# A helical minibinder against CheW

The site on CheW, a chemotaxis protein from Ohtaekwangia, is built largely from strands and loops that mix nonpolar side chains with charged ones and exposed backbone. A helical binder has most of its own backbone hydrogen bonds already satisfied, so its side chains must cover the greasy surface while also partnering the polar groups they shield from water. All structures and binding outcomes here are computed, and none is backed by experiment.

Target sequence: MSTRAQEENNQTSGYASTFQIVVFRLGDEEYGISIDQIKEVVITPTITRVPQKPAFIKGVANIRGNIIAILDLEQKFGLQKTEETMPSNNNFTLVIDSNEYKMGVLVKEVPNTLTISSSAVEDFIFTGDGNVEQSYIKGIVKLDKRLIIMIDIFKVLSQQEEQQIFKKQTISI

Starting binder, 68 residues: MTIEEKLAKLEDMLVYYEKNDIKISDEDQDEINSLLKEAQKQIETEEQREKLGELFHMLIQLYIKQNQ

The two are predicted to dock like this:
Amino acid sequence: MSTRAQEENNQTSGYASTFQIVVFRLGDEEYGISIDQIKEVVITPTITRVPQKPAFIKGVANIRGNIIAILDLEQKFGLQKTEETMPSNNNFTLVIDSNEYKMGVLVKEVPNTLTISSSAVEDFIFTGDGNVEQSYIKGIVKLDKRLIIMIDIFKVLSQQEEQQIFKKQTISI
Amino acid sequence: MTIEEKLAKLEDMLVYYEKNDIKISDEDQDEINSLLKEAQKQIETEEQREKLGELFHMLIQLYIKQNQ
């Protein structure tokens, strides 16, 4: 490691700041979420199935006294490549706490954590369909020979899906 | 290294950063990721899986605190 030399070209913009992401596999691809969007990680507690929810909702679990919906992102994104998608002994849950709801995201294995430069995230130009429901892709990070799809986990649910799952439709106060 | 040795080393590193309230170095970040990945491949018991999850949770909390 040549730390004696100044790290010169990283400051071309003056705020090529770094941040941390968690990287996990959904299907055969790697996905990344900024650590700023993750409240905590827990071993997935017992999941209780709930009827009348979208198929990608595995159910609910009690996490620190909160009943939290548990999402299967592989099913949400249609990425299941094998018959068993979730070995029972490898389940961790990323707890996501947005301003509007809490949810848990299942991951199969302990994610890697990486520090990346904000300038390393290449904008993802949606493929011309203009579908805002798929705007949760923030970009792509190239790392060595890997591509990591960065997502904004707060946007992974459409407004319609949020209403279906959390039933926070306009009950006026 | 055995899985127990990897988990012990992971814990020692994370406790060090927690107690000293310092930013995880790039070199230690790489080693922590390597240890986590290798330990996960070696898991054979529920106790090992629980310990790995606890250590990963600690890592995430350290990064969250580091960015405040």

The binder meets CheW with helices 2 and 3. Each design mutates the running best, which is initially the starting binder.

## Helix 2 and the beginning of helix 3

Were the binder to take on Q40W, the predicted result would be weaker binding. On helix 2, Q40 lies against target E109 and V110 and hydrogen bonds to the V110 backbone. The tryptophan variant cannot be placed reliably, but a bulky indole may be a poor substitute for the slender amide.

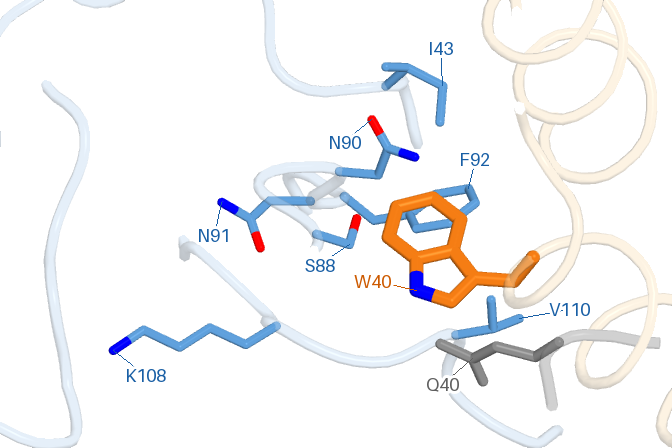
Q40W near target F92, K108 and V110, with the old side chain in gray, the new one in orange and target residues in blue. Throughout, dashed lines are the polar contacts of just the one model drawn; the text goes by what most predictions agree on, which may be fewer bonds.

In silico, R49F together with L59F should raise affinity greatly. Early in helix 3, R49 touches target N89 and hydrogen bonds to its backbone, whereas F49 rests against target I43, N90 and F92, a partly nonpolar patch that plausibly suits a ring. F59 meets target T113 as the leucine does, and binder N33 loses its bond to the T113 side chain. This design cannot divide the credit between the mutations, and both enter the running best.

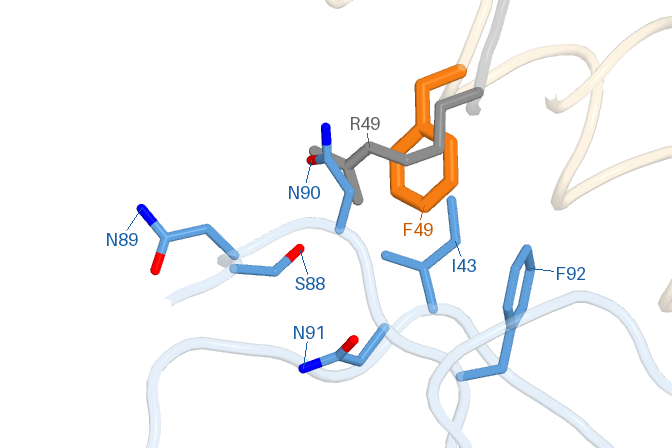
R49F beside target I43, N89, N90 and F92.

When N33Q is introduced into the running best, modelled binding is much weakened. N33, on helix 2, contacts target N112 and T113 and hydrogen bonds to the T113 backbone. Glutamine keeps the amide but adds a methylene, so reach may matter, although the variant's geometry is uncertain.

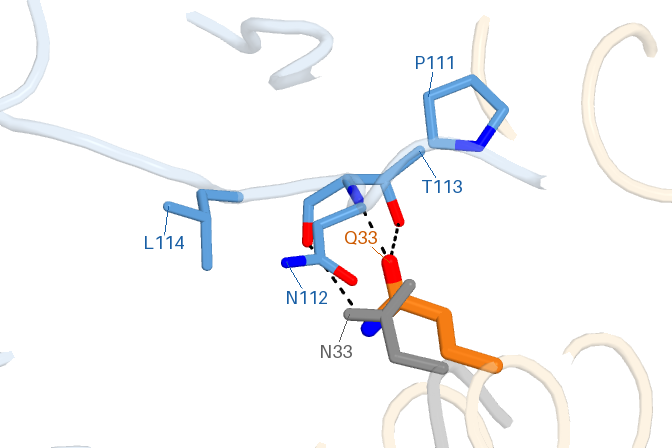
N33Q alongside target P111, N112, T113 and L114.

With L36H, the expected result would be a large loss of binding. L36, a turn further along helix 2, sits against target V110. No dependable arrangement emerges for histidine, whose polar ring is probably a poor partner for valine.

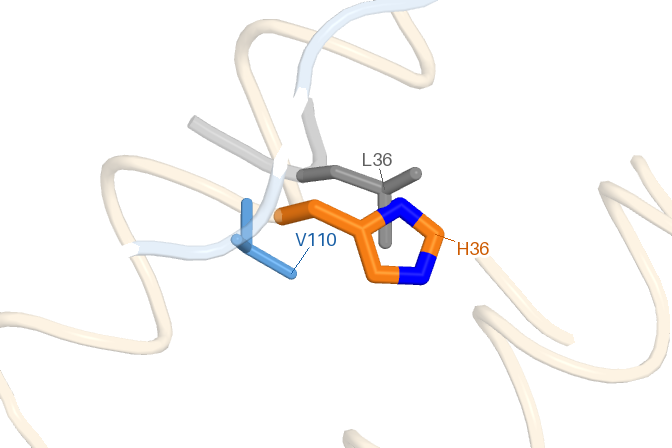
L36H opposite target V110.

By computation, F49S with Q61H should lower affinity sharply. The pair removes both the ring covering target I43, N90 and F92 and the helix 3 glutamine that bonds to the backbone of target K39. The new contacts are unresolved, and either mutation could be responsible.

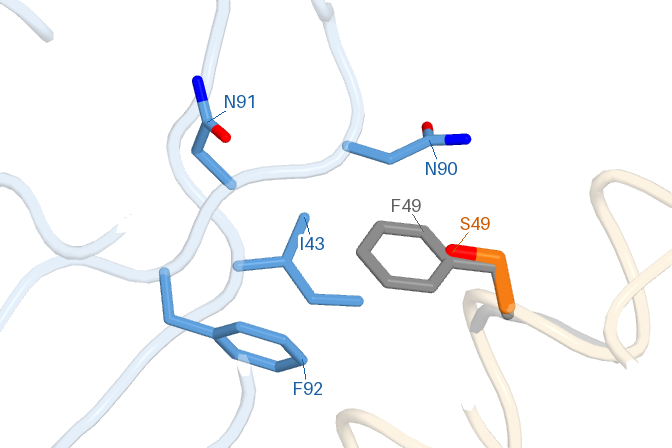
F49S, laid onto the earlier design's pose, near target I43, N90 and F92.

## The far end of helix 3

When Y63V enters the running best, predicted binding improves. Y63 touches target Q20, I35 and T113, and the smaller valine retains Q20 and I35. Meanwhile binder Q29 leaves target L114 and T115 to hydrogen bond with Q20 and T113, and binder N67 gains contact with target I35. Removing the large ring may let these neighbours settle more favorably. Y63V is carried forward.

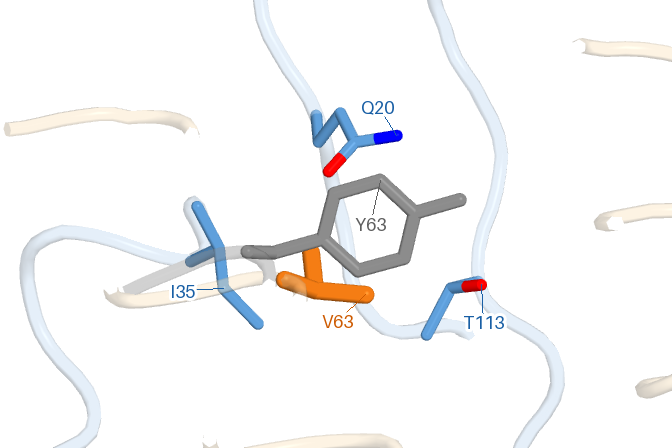
Y63V among target Q20, I35 and T113.

Were the binder to adopt K37I and Q61Y, it would be expected to bind far more weakly. K37, on helix 2, hydrogen bonds to the backbone of target V110, while isoleucine only grazes V110 and N112. Q61 by now just brushes target K39 and E40, and tyrosine finds no lasting partner. Both mutations may add nonpolar surface without burying it, but their effects cannot be separated.

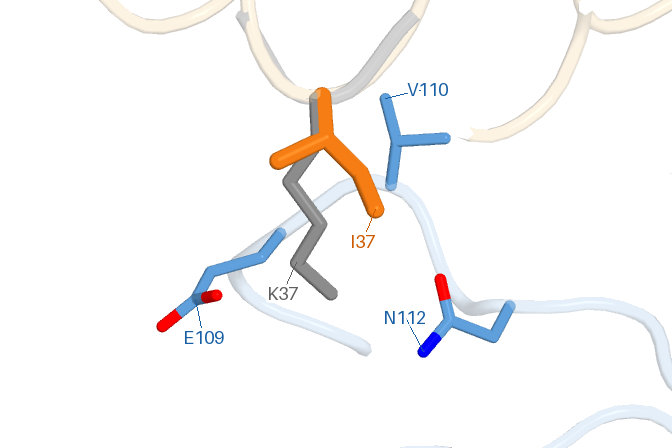
K37I near target E109, V110 and N112.

## The surface around target F92 and V110

In silico, Q40V should lower affinity steeply. A valine side chain cannot replace the glutamine's hydrogen bond to the backbone of target V110, and it has less reach toward E109. Its placement is unreliable, but the result fits with Q40W in suggesting a need for a slim polar side chain.

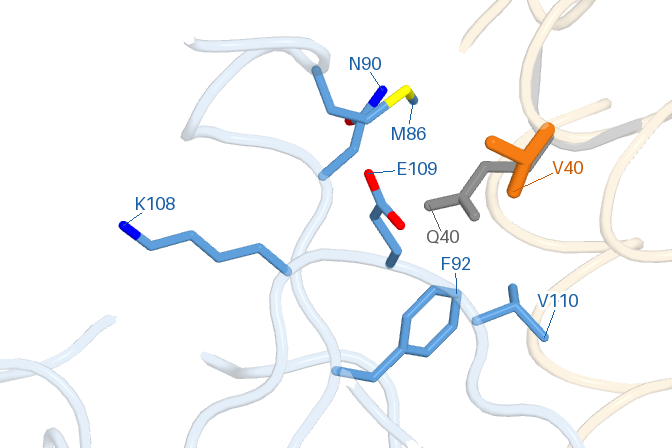
Q40V, superimposed on the earlier design's pose, near target K108, E109 and V110.

When F49R restores the starting arginine, computed binding is greatly weakened. The ring's contacts with target I43, N90 and F92 are given up, and no trustworthy arrangement replaces them. Because F59 stays, this design shows that F49 matters in its own right, probably by covering nonpolar surface.

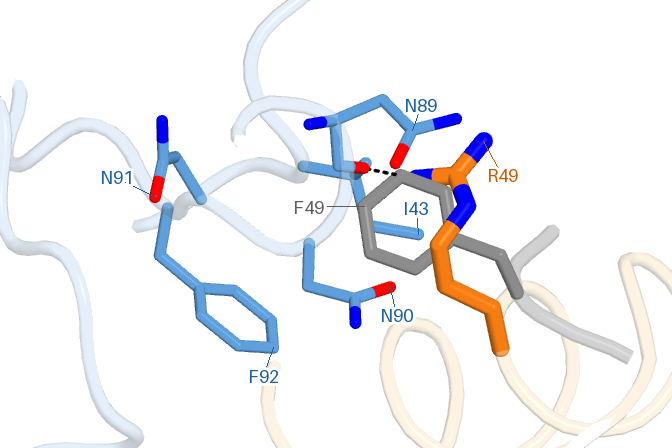
F49R beside target I43, N89, N90 and F92.

Were the binder to take on N33R, a large loss of binding is predicted. N33 touches target N112 and bonds to the T113 backbone, while the arginine variant has no well-defined placement. As with glutamine, a longer side chain may overshoot this close backbone partner.

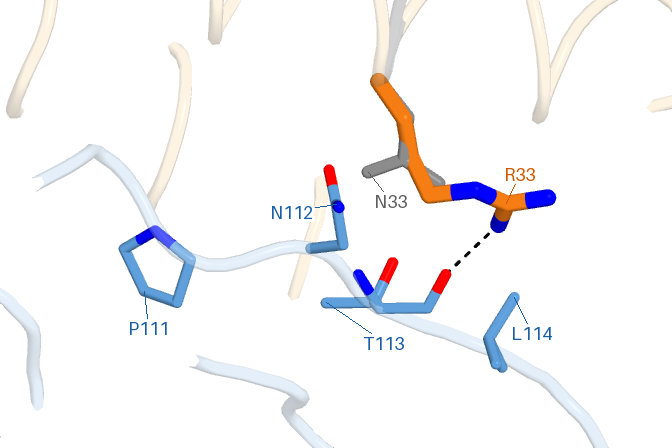
N33R alongside target P111, N112, T113 and L114.

In the model, L52F should reduce affinity severely. L52, on helix 3, only skims target F92 and V110. Phenylalanine engages both more fully, but binder L36 loses its contact with target V110. The ring may therefore gain its place at the expense of a useful neighbour.

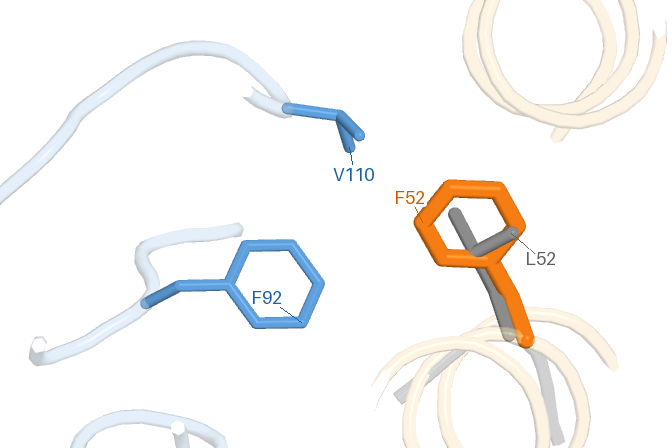
L52F next to target F92 and V110.

## The middle of both helices

When K37R and H57Y are introduced together, predicted binding is much weaker. Arginine trades the lysine's bond to the backbone of target V110 for one to target N112. H57 lightly touches target E40, V41 and R64, whereas tyrosine lies against E40, V42 and R64 and hydrogen bonds to R64. These apparently richer contacts do not explain the loss.

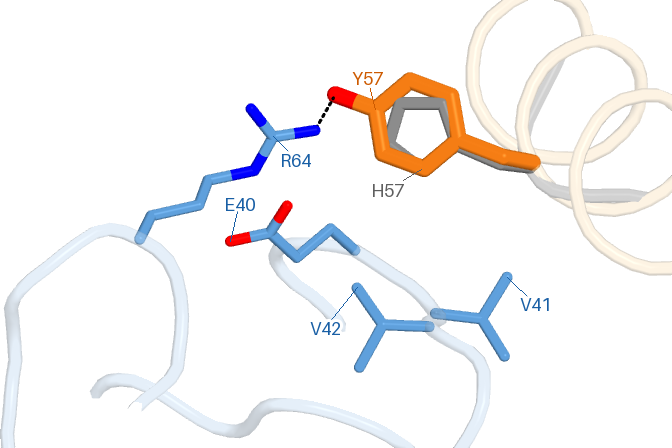
H57Y facing target E40, V41, V42 and R64.

With Q29K and F56W, the expected result would be a major loss of binding. Q29 hydrogen bonds to target Q20 and T113, including the T113 backbone, while lysine bonds to Q20 and T115. On helix 3, F56 covers target V41, F92, V110 and P111, and tryptophan also reaches L94 and V107. Binder I60 and V63 gain contacts with target I35 and T113, respectively. Crowding by the indole or loss of the backbone bond could outweigh these additions, but neither is isolated.

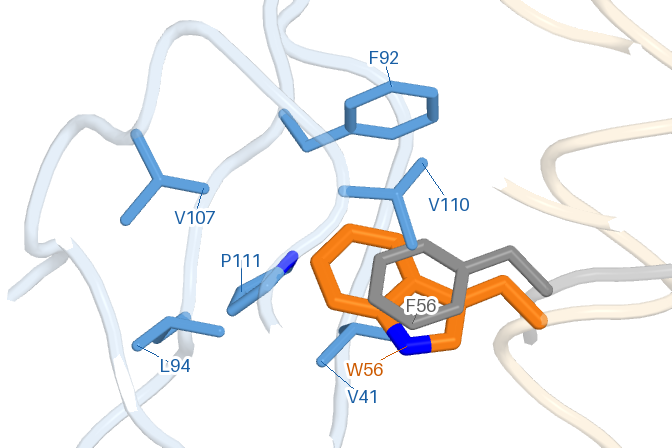
F56W among target V41, F92, L94, V107, V110 and P111.

In silico, K37L should lower affinity. The lysine's hydrogen bond to the backbone of target V110 disappears, and leucine makes no persistent contact with CheW, possibly leaving a greasy side chain exposed.

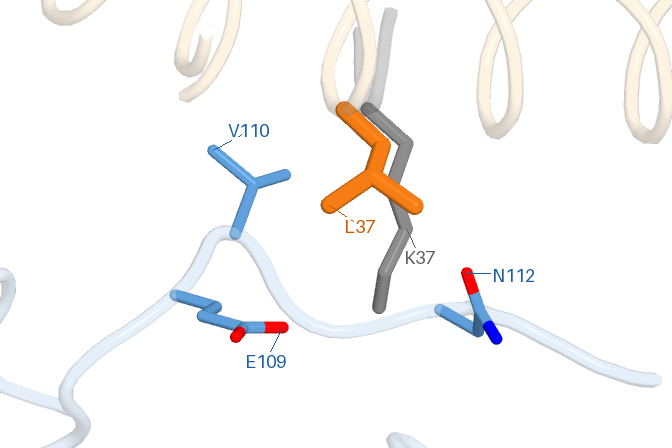
K37L near target E109, V110 and N112.

When K37S is introduced instead, modelled binding is essentially unchanged. Serine also gives up the bond to target V110 and has no stable contact of its own. That bond thus appears dispensable, and leucine's penalty more likely reflects its bulk or nonpolar character. The running best keeps K37.

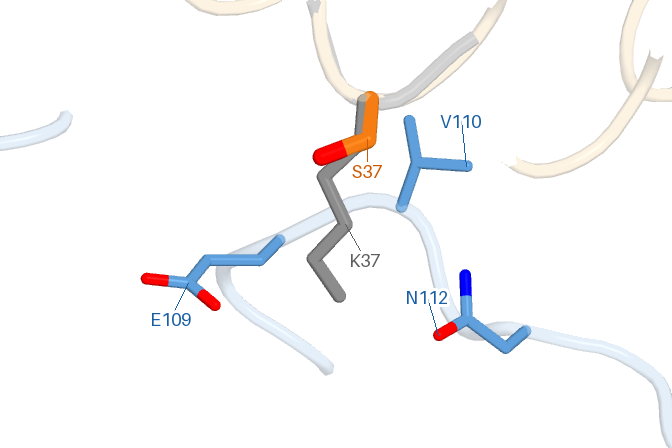
K37S near target E109, V110 and N112.

Were the binder to acquire Q40K and F59H, the computed result would be far weaker binding. A charged amine replaces the amide at target E109 and V110, and a more polar ring replaces the phenylalanine at target T113. With the complex poorly defined, neither mutation can be singled out.

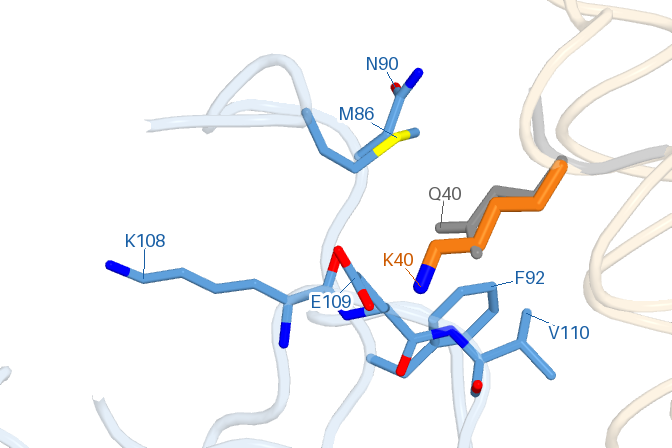
Q40K, overlaid on the earlier design's pose, near target K108, E109 and V110.

By computation, F56I should raise affinity. Isoleucine keeps the ring's contacts with target V41, F92 and V110 while releasing P111, and binder Q29 gains a hydrogen bond to target T115. A compact branched side chain may let the helices seat better, which would also fit the poor showing of the design containing F56W. F56I joins the running best.

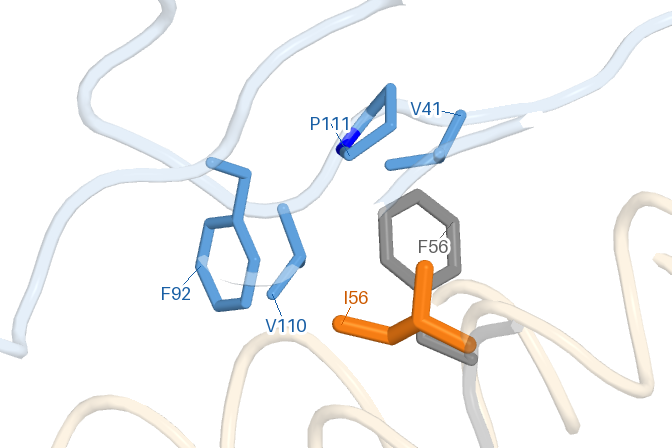
F56I among target V41, F92, V110 and P111.

## The whole interface

The best design overall carries R49F, F56I, L59F and Y63V. It is predicted to bind far better than the start, with a confidently modelled interface.

Final binder: MTIEEKLAKLEDMLVYYEKNDIKISDEDQDEINSLLKEAQKQIETEEQFEKLGELIHMFIQLVIKQNQ

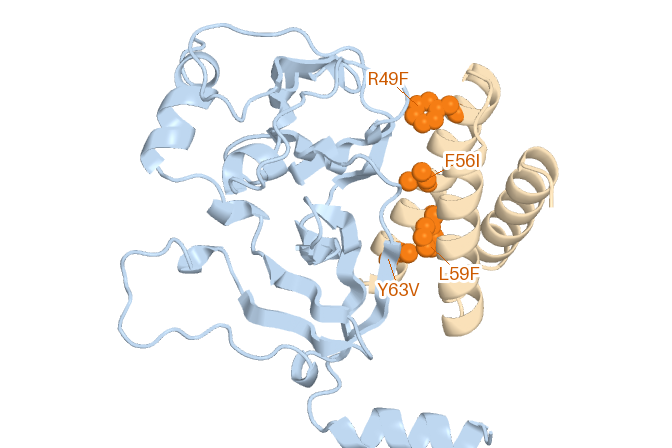
The final complex, with CheW in pale blue, the binder in pale orange and the side chains that differ from the start as orange spheres.

On helix 2, the predictions favor amides that reach the target's backbone: asparagine at binder position 33 for target T113, and glutamine at 40 for target K108 and V110. Between them, L36 supplies nonpolar contact with target V110, while binder Q29 bonds to target T113 and T115. Position 37 accepts either lysine or serine.

On helix 3, they favor phenylalanine at 49 against target I43 and F92, isoleucine at 56 against target V41, F92 and V110, and valine at 63 beside target Q20 and I35. F59 contacts target T113, though its separate value is unknown. Binder I60 and I64 extend the nonpolar face, and H57, Q61 and N67 add hydrogen bonds, but none of these is varied alone.

The predictions argue against lengthening N33, replacing the amide of Q40, putting histidine at 36 or arginine at 49, and placing leucine at 37 or phenylalanine at 52. Extra contact alone is a poor guide on this surface, where the favored side chains at 56 and 63 are smaller than those they replace.